Engineer: What is the target, and where does the antibody sit on it?

Analyst: It is a bacterial protein of the NAD-dependent epimerase/dehydratase family, possibly just one domain of it. The site is a polar surface of loops and helices, rich in acidic side chains, with some basic ones and a phenylalanine on a strand.

Engineer: The target sequence is: MSRILVTGATGKLGKTVIETLLKKMPANQIVALVRDEAKAADFKAKGVDIRFGDYDDRSSLDRAMQGAEKVLLISGGNAKNGLEQHQNVVDAAKQAGVKCMAYTSRCLKDRNTLGL

The starting antibody Fv is: VH: EVQLQESGPSLVKPSQTLSLTCSVTGDSVTRNYWSWIRKFPGNKLEYMGYIYHNGNTYYHPSLKSRISITRDTSKNQYYLQLNSVTTEDTATYYCARNKGYYWGQGTSVTVSS VL: DIVLTQSPATLSVTPGDSVSLSCRASQSVDDYLHWYQQKSHESPRLLIKYARNLQSGIPSRFSGSGSGTDFTLSINSVETEDFGMYFCQQGYEYPLTFGGGTKLEIK

Folding the sequences together gives this model.
């Protein structure tokens, strides 16, 4: 069975994505990447695999990506250095052998990501 | 467990180039980004820059004309070069993983004639 | 550049006291605020990431709070091993910057 890792899992869009996935697939096939595991307690109670990942810590992402087949990268766009953070996620997914990535663009807060 | 160790001269003359080495164990310089941070007399900290695992660099704007950060993946080391030093570059120099999540022991460098 | 102002500059306390250290940013850094401890003759050690995320191996008497521009590091019942320098750092915008530090010293 495919395992889908969702970044930004405790944000508004991330929560909606995980809630939608829970309607369509087993909870144990969903990995929620979070900076603070306590904020994902509701998802953990539902059987979602909660993994710590700091976008500024590549090693944390390498650990989190183990066993993931697909990654949904939800752009947060909060920090002005967010391009390096996303590059870390992409590189960790590539190293882990992730077969498929999807990217959601943040549309209005970061002029450097216009058109994404 | 990650360990970072700075090495290099403790005394450099004005106008010369300061060259420091960071030796990394417990992780690879081909992952994460690797920073240089310095602490001036009086406890002021300055984030000098980093090298990203793909070789891309970031440098503090005030240092951009004088600084170079490089690496040697076969030795698992990365380096600081700071050209044209003055007495104002006297500081303790630290290597650090990422934004400063893990620091080396630091090496004291004095710039004096 | 984002300026981080730490106060007080020095805080003299007796072991067992509870203390709060302030860090104020010149503009919002959201929750991209990290706290470090540096004891005498040691390198800085990361205590808290992202305003409130206590790092592994750091005693639970340490906690962080705040977002935006006003941040606090709290130490409940200071122990003798806690004396030293405390720095905040913003990770929001380059150049990354540090506060001037608070010295926690024995009374």
């Amino acid at each position: 069975m495919s395992r889908i890792l969702v970044t930004g899992a405790t944000g508004k869009l991330g929560k909606t994505v995980i809630e939608t996935l829970l309607k369509k697939m087993p909870a144990n096939q969903i990995v929620a990447l979070v900076r603070d595991e306590a904020k994902a307690a509701d998802f953990k109670a539902k059987g979602v695999d909660i993994r710590f990942g700091d976008y500024d810590d590549r090693s944390s992402l390498d650990r989190a990506m183990q066993g993931a087949e697909k990654v949904l990268l939800i752009s947060g766009g909060n920090a002005k250095n967010g391009l390096e953070q996303h590059q870390n996620v992409v590189d960790a997914a590539k190293q882990a052998g992730v077969k498929c990535m999807a990217y959601t663009s943040r549309c209005l807060k970061d002029r450097n990501t216009l058109g994404l | 467990e990650v360990q970072l160790q700075e090495s290099g001269p403790s005394l450099v003359k004005p106008s010369q180039t300061l060259s420091l080495t960071c030796s990394v164990t417990g992780d690879s310089v081909t992952r994460n980004y690797w920073s240089w941070i310095r602490k001036f007399p009086g406890n002021k900290l300055e984030y000098m820059g980093y090298i990203y695992h793909n070789g891309n660099t970031y440098y503090h704007p005030s240092l951009k004309s004088r600084i170079s950060i490089t690496r040697d993946t076969s030795k698992n080391q990365y380096y600081l070069q700071l050209n044209s030093v003055t007495t104002e570059d006297t500081a303790t120099y630290y290597c650090a993983r990422n934004k400063g999540y893990y620091w080396g022991q630091g090496t004291s460098v004095t710039v004096s004639s | 550049d984002i300026v981080l102002t730490q106060s007080p500059a020095t805080l003299s306390v007796t072991p067992g006291d509870s203390v709060s250290l302030s860090c104020r940013a010149s503009q919002s850094v959201d929750d991209y605020l990290h706290w470090y401890q540096q004891k005498s003759h040691e390198s800085p050690r990361l205590l808290i990431k992202y305003a409130r995320n206590l790092q592994s191996g750091i005693p639970s008497r340490f906690s962080g709070s705040g977002s935006g521009t006003d941040f606090t590091l709290s130490i409940n019942s200071v122990e003798t091993e806690d004396f030293g320098m405390y720095f905040c750092q913003q990770g929001y915008e380059y150049p990354l910057t540090f506060g001037g530090g608070t010295k926690l010293e024995i009374k």

Numbering is sequential along each chain. H: and L: mark the heavy and light chains, and target residues have no prefix. What kind of evidence is there?

Analyst: All structures and changes in binding are computed, and none is confirmed by measurement. Each round is compared with the baseline, the best design so far.

Engineer: Round 1 is H:Y52F/L:Y32I. What happens?

Analyst: The pair ranks higher and becomes the baseline. In CDR-H2, H:F52 gives up the tyrosine's hydrogen bonds to N88 but still lies against Q87 and N88, and now E84 too. In CDR-L1, the smaller L:I32 leaves N78 and A79 and only grazes R35. Elsewhere, salt bridges form from L:K49 to D57 and from L:R52 to D36, while some heavy-chain packing on R58, D91 and D56 goes. The interface seems to resettle, and neither substitution can be credited alone.

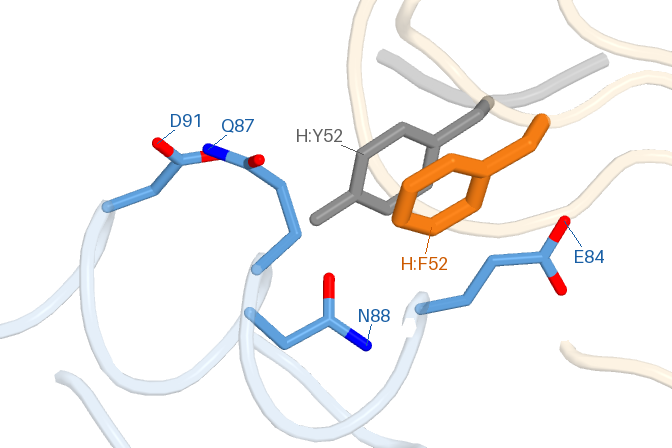
H:Y52F beside E84, Q87, N88 and D91, with the old side chain gray, the new one orange and target residues blue. In every panel, a dashed line is a polar contact in that particular model; some don't hold up in repeat predictions, and the text doesn't count them.

Engineer: What does L:D31H do in round 2?

Analyst: Its predicted effect is strongly negative. L:D31, in CDR-L1, forms a salt bridge with R35, and with histidine there the antibody has no reliable placement. Losing the negative charge opposite that arginine is a likely cause.

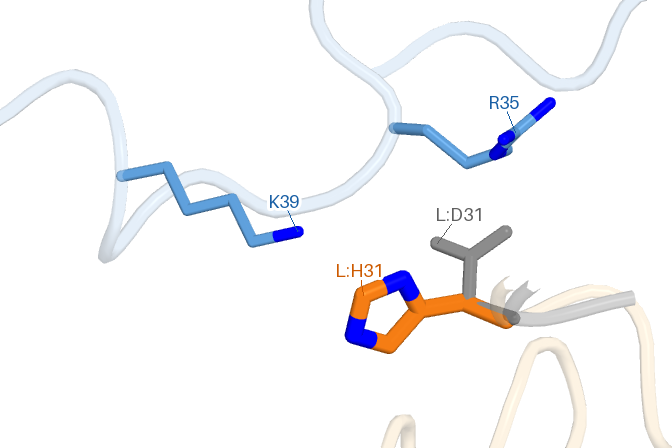
L:D31H with target R35 and K39.

Engineer: Round 3 combines H:Y50K/L:Y50F. How does it fare?

Analyst: It ranks far lower. H:Y50 in CDR-H2 rests on E84 and hydrogen-bonds to it. L:Y50 in CDR-L2 lies against R35 and D54 and hydrogen-bonds to D54. Both hydroxyls go at once, and the modelled complex is too uncertain to show which change matters.

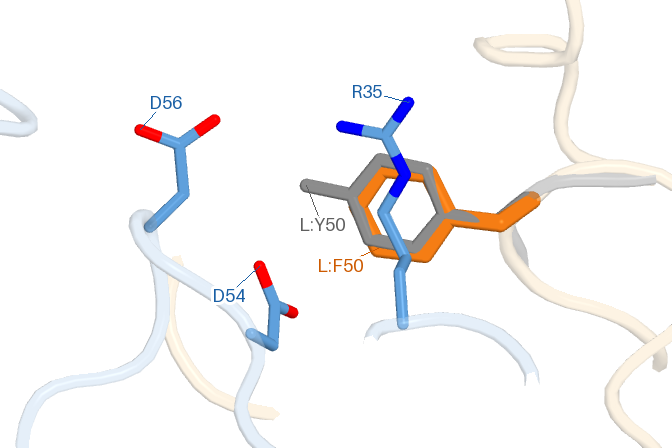
L:Y50F with target R35, D54 and D56.

Engineer: And L:Y50F by itself, in round 4?

Analyst: It is strongly disfavored by the calculation, again without a dependable pose. Phenylalanine keeps the ring but cannot hydrogen-bond to D54, which may matter in this setting. This substitution is enough for a large drop, so the previous round says little about H:Y50K.

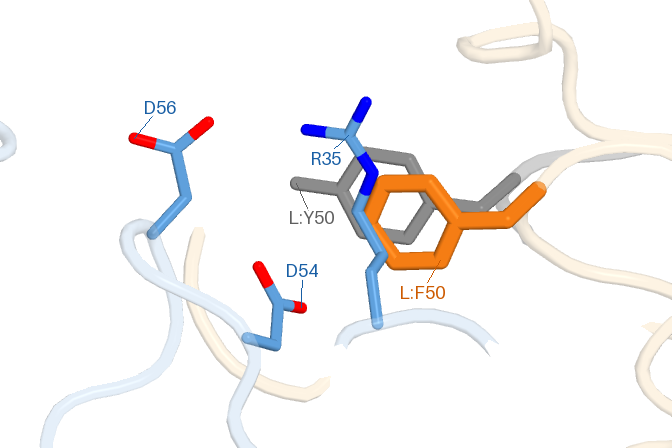
L:Y50F beside R35, D54 and D56 of the target.

Engineer: Round 5 tries L:D31Y/L:I32Y. What is the result?

Analyst: It is a much poorer predicted binder, with no clear binding geometry. The starting tyrosine returns in place of L:I32, which only brushes R35, and the L:D31 salt bridge to R35 is removed. I suspect the missing charge, though the pair does not separate the effects.

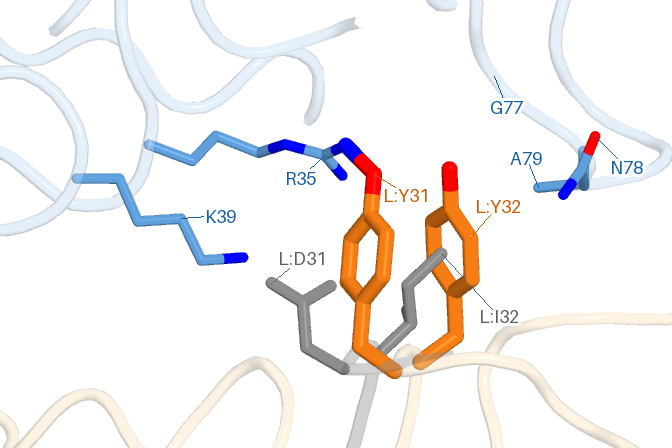
L:D31Y/L:I32Y with target R35, K39, G77, N78 and A79.

Engineer: How about L:Y92K in round 6?

Analyst: That is predicted to be very damaging. L:Y92 in CDR-L3 rests against N78, and the lysine variant cannot be placed with confidence. A flexible, charged chain may be a poor replacement for the ring, but that modest contact hardly explains so large a fall.

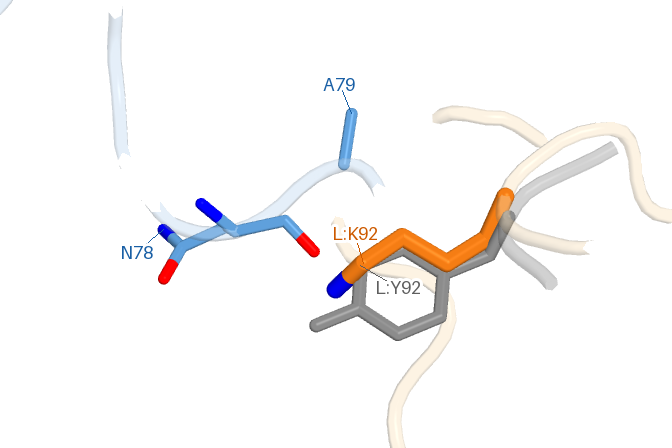
L:Y92K with target N78 and A79.

Engineer: Round 7 is L:D31K. Where does it rank?

Analyst: Far lower, and no trustworthy complex emerges. The aspartate that pairs with R35 becomes a positive residue, in a spot also near K39. Attraction probably turns into repulsion.

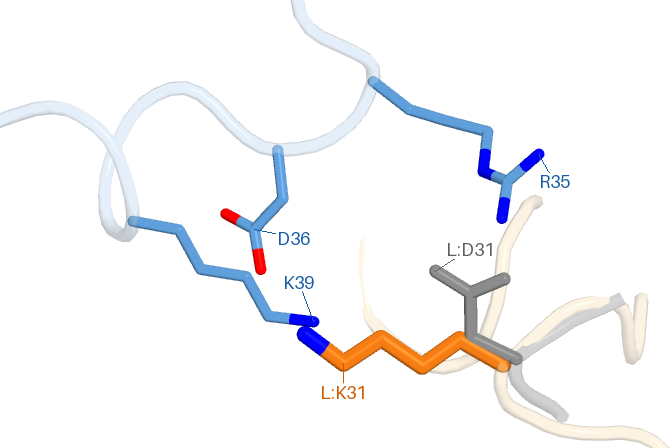
L:D31K with target R35, D36 and K39.

Engineer: What comes of L:D31N/L:E93Y in round 8?

Analyst: The predicted effect is negative, though less severe. L:N31 only skims R35 and D36, with no salt bridge. In CDR-L3, L:E93 lies against K80, whereas the tyrosine finds no lasting partner. Either loss could count. Asparagine keeps roughly the shape of aspartate without its charge, which fits the idea that charge matters here.

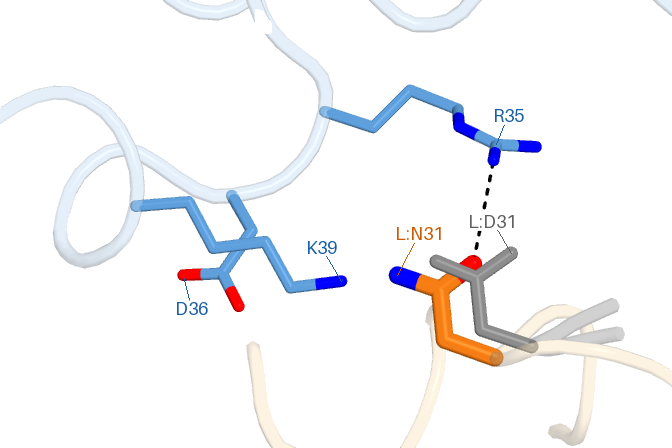
L:D31N with target R35, D36 and K39.

Engineer: Round 9 changes the framework with L:K49Y. What is predicted?

Analyst: A much poorer binder, with an unresolved pose. Although outside the CDRs, L:K49 lies against D54 and forms salt bridges with D54 and D57. A neutral, bulky tyrosine cannot balance those acids, which plausibly explains the drop.

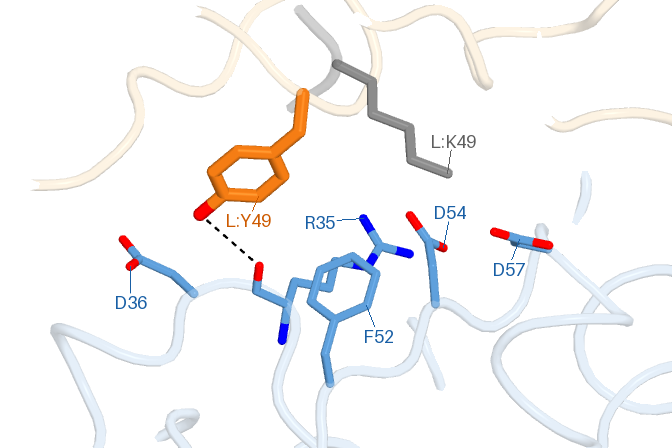
L:K49Y with target R35, D36, F52, D54 and D57.

Engineer: And L:N53R in round 10?

Analyst: It is predicted to be advantageous and joins the baseline. L:N53 in CDR-L2 hydrogen-bonds to the backbone of R35. Arginine trades that for a salt bridge with E37 and packing against the target's F52. Its length and charge appear to suit a spot where an acid sits near an aromatic ring.

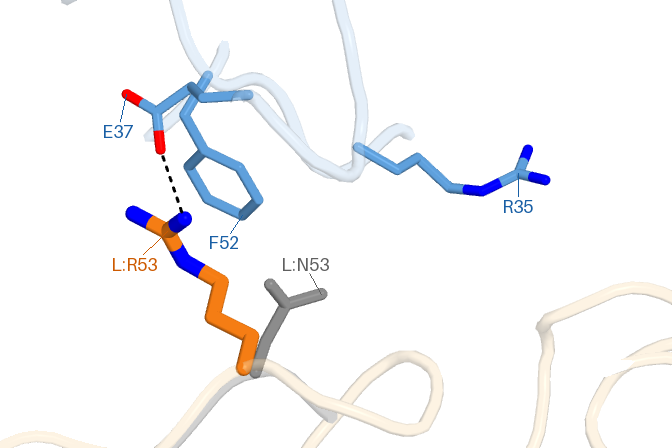
L:N53R with target R35, E37 and F52.

Engineer: Round 11 tests L:Y50K. How does that go?

Analyst: It ranks far lower, and the model settles on no convincing pose. Lysine could in principle pair with D54, but it removes the ring lying against R35 and D54 and brings a positive charge near R35. An opposite charge nearby does not guarantee a good fit.

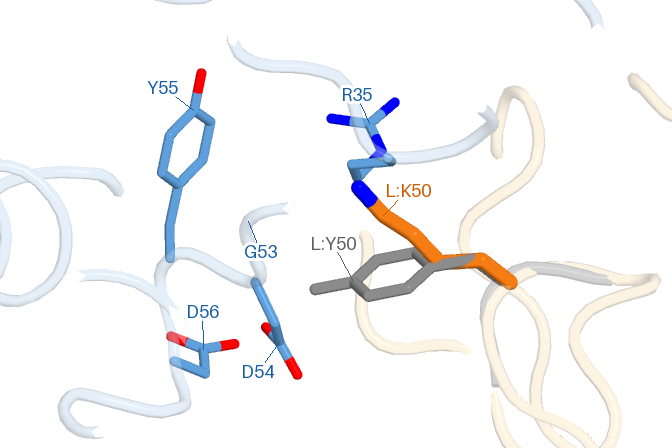
L:Y50K with target R35, G53, D54, Y55 and D56.

Engineer: Round 12 applies L:Y50F with L:R53 in place. What happens?

Analyst: The calculation strongly disfavors it. The hydroxyl that bonds to D54 is gone and the placement is unreliable, so the new arginine does not appear to compensate.

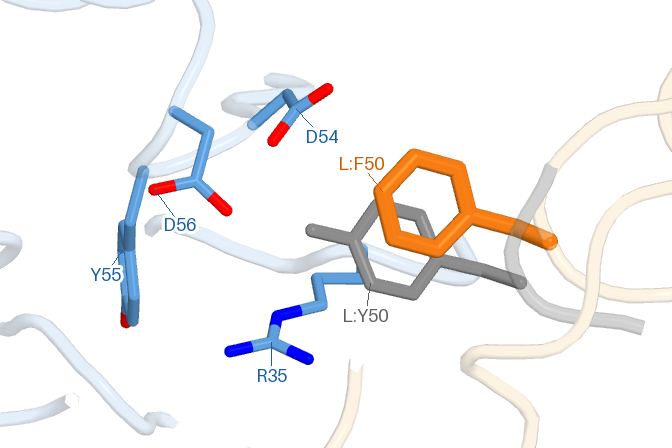
L:Y50F with target R35, D54, Y55 and D56.

Engineer: What about H:N98I in round 13?

Analyst: It is a better predicted binder and is carried forward. In the baseline, H:N98 in CDR-H3 makes only glancing contact with D56 and D57. Isoleucine packs against both, although H:H53 loses its hydrogen bond to D91. A hydrophobic residue beside aspartates may seem odd, but filling the space is probably worth more than a poorly engaged amide.

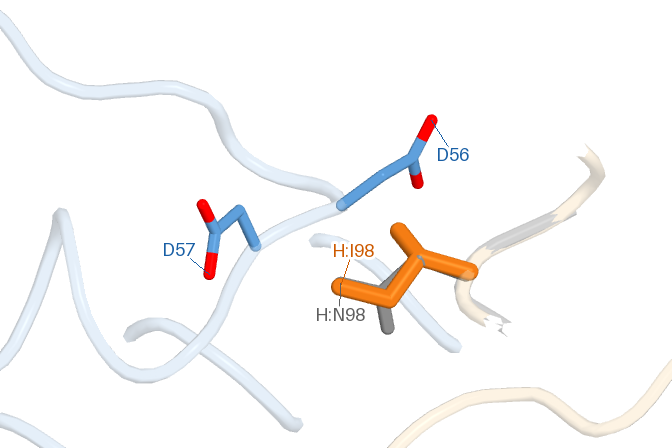
H:N98I with target D56 and D57.

Engineer: Round 14 puts L:Y50F on this baseline. What is the outcome?

Analyst: The predicted effect is sharply negative. The tyrosine here still lies on R35 and D54 and hydrogen-bonds to D54, and phenylalanine leaves the pose in doubt. The added packing from H:I98 does not offset the change.

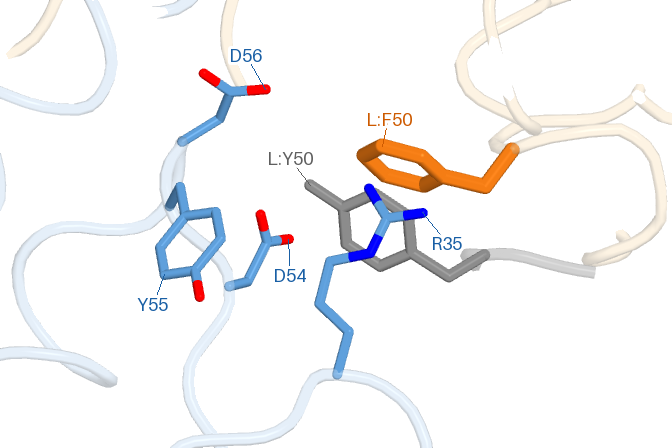
L:Y50F beside R35, D54, Y55 and D56 of the target.

Engineer: And L:Y50F/L:Q55M in round 15?

Analyst: The pair is predicted to be very damaging, with no credible arrangement of the complex. L:Q55 in CDR-L2 has no steady contact with the target. The result resembles L:Y50F alone, so methionine offers no visible help.

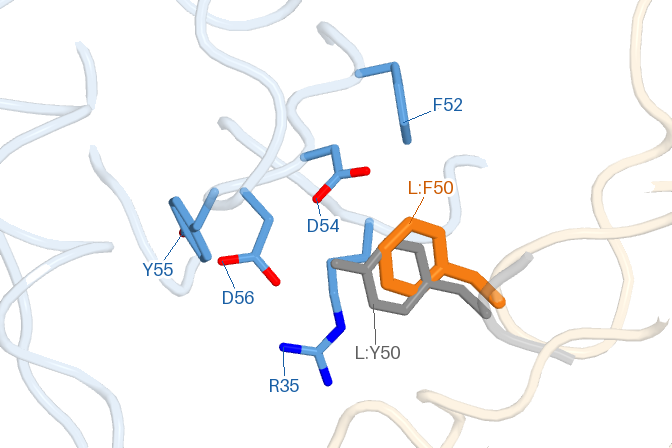
L:Y50F with target R35, F52, D54, Y55 and D56.

Engineer: Round 16 is H:G100A/L:Y50F. How does it rank?

Analyst: It ranks higher, and both substitutions enter the baseline. L:F50 lacks the hydrogen bond to D54 but packs against R35, D54 and now the target's F52. H:Y33 gains a hydrogen bond to N88, and L:Y92 loses its packing on N78. Neither glycine nor alanine at H:100 steadily touches the target.

Engineer: Then why does this differ from round 14?

Analyst: The alanine is the only difference, and direct contacts do not explain its effect. It may restrict the CDR-H3 backbone or adjust how the chains meet. The hydroxyl of L:Y50 is therefore dispensable in this context. H:G100A is not tried alone, so whether phenylalanine adds anything itself is unknown.

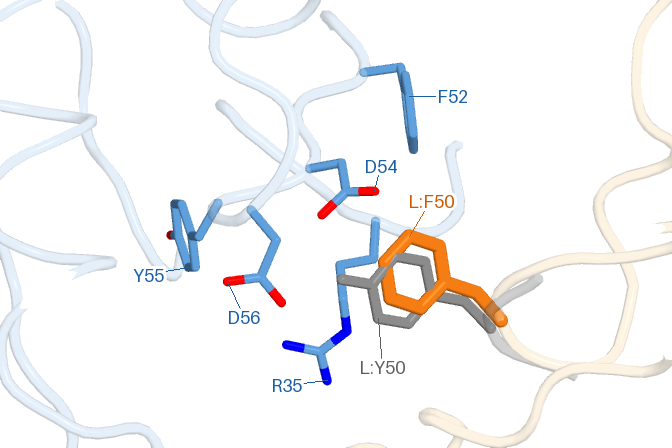
L:Y50F among target residues R35, F52, D54, Y55 and D56.

Engineer: What does H:Y101F/L:R52N do in round 17?

Analyst: It gives a much poorer predicted binder, whose position on the target is uncertain. H:Y101 in CDR-H3 lies against D54 and hydrogen-bonds to it, and L:R52 in CDR-L2 forms a salt bridge with D36. The replacements can make neither of those polar bonds, and either loss could be responsible.

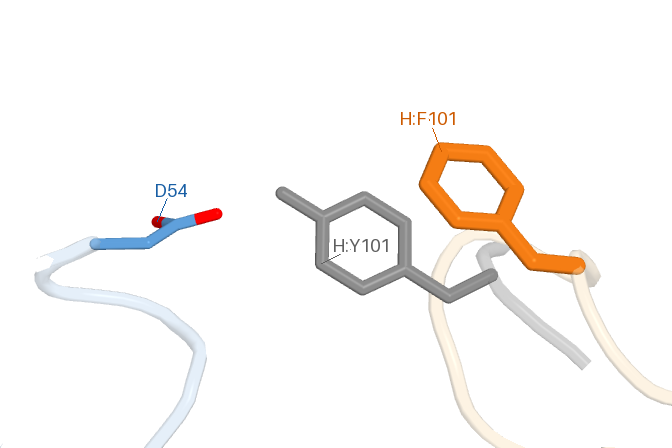
H:Y101F with target D54.

Engineer: Round 18 is H:Y101W/L:Y92S. What is the result?

Analyst: It is strongly disfavored by the calculation. H:W101 packs against D54 and D57 but loses the hydrogen bond to D54, and the L:K49 salt bridge to D54 goes too. H:N32 gains a hydrogen bond to the backbone of R58. L:Y92 only grazes N78 and N81, and serine just brushes N78. Leaving D54 short of polar partners may be the cost, though the serine cannot be ruled out.

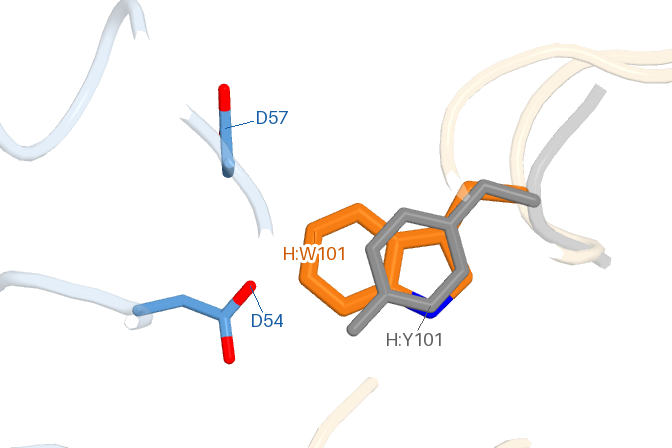
H:Y101W with target D54 and D57.

Engineer: Which design is best overall?

Analyst: The one from round 16, carrying H:Y52F/H:N98I/H:G100A/L:Y32I/L:Y50F/L:N53R. It ranks far higher than the start, and its predicted interface is confident.

Its sequence is: VH: EVQLQESGPSLVKPSQTLSLTCSVTGDSVTRNYWSWIRKFPGNKLEYMGYIFHNGNTYYHPSLKSRISITRDTSKNQYYLQLNSVTTEDTATYYCARIKAYYWGQGTSVTVSS VL: DIVLTQSPATLSVTPGDSVSLSCRASQSVDDILHWYQQKSHESPRLLIKFARRLQSGIPSRFSGSGSGTDFTLSINSVETEDFGMYFCQQGYEYPLTFGGGTKLEIK

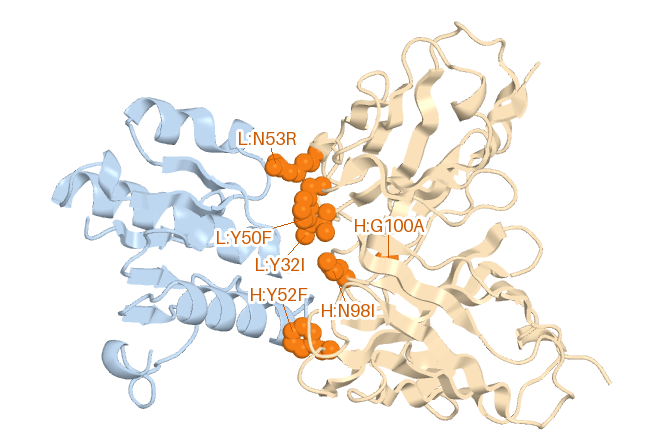
The whole final complex, with the target pale blue, the binder pale orange and side chains that differ from the start as orange spheres.

Engineer: So what does this target want from a binder?

Analyst: The predictions favor matched charges along the stretch from R35 to K39: an acid at L:31 for R35 and K39, and arginines at L:52 and L:53 for D36 and E37. Around D54 and D56 they favor lysines at L:49 and H:99, with hydrogen-bonding tyrosines at H:101 and H:33. The support is most direct for L:31, L:49 and L:53, which are changed singly.

Close packing completes the modelled interface. H:I98 fits against D56 and D57, H:Y50 and H:F52 cover the helix bearing E84, Q87 and N88, L:I32 meets R35, and L:Y94 rests on N81. L:50 suits an aromatic ring over R35 and D54, with phenylalanine favored only alongside H:A100.

The predictions argue against removing or reversing the charge at L:31, putting tyrosine at L:49, placing lysine at L:50 or L:92, and stripping D54 of its polar partners.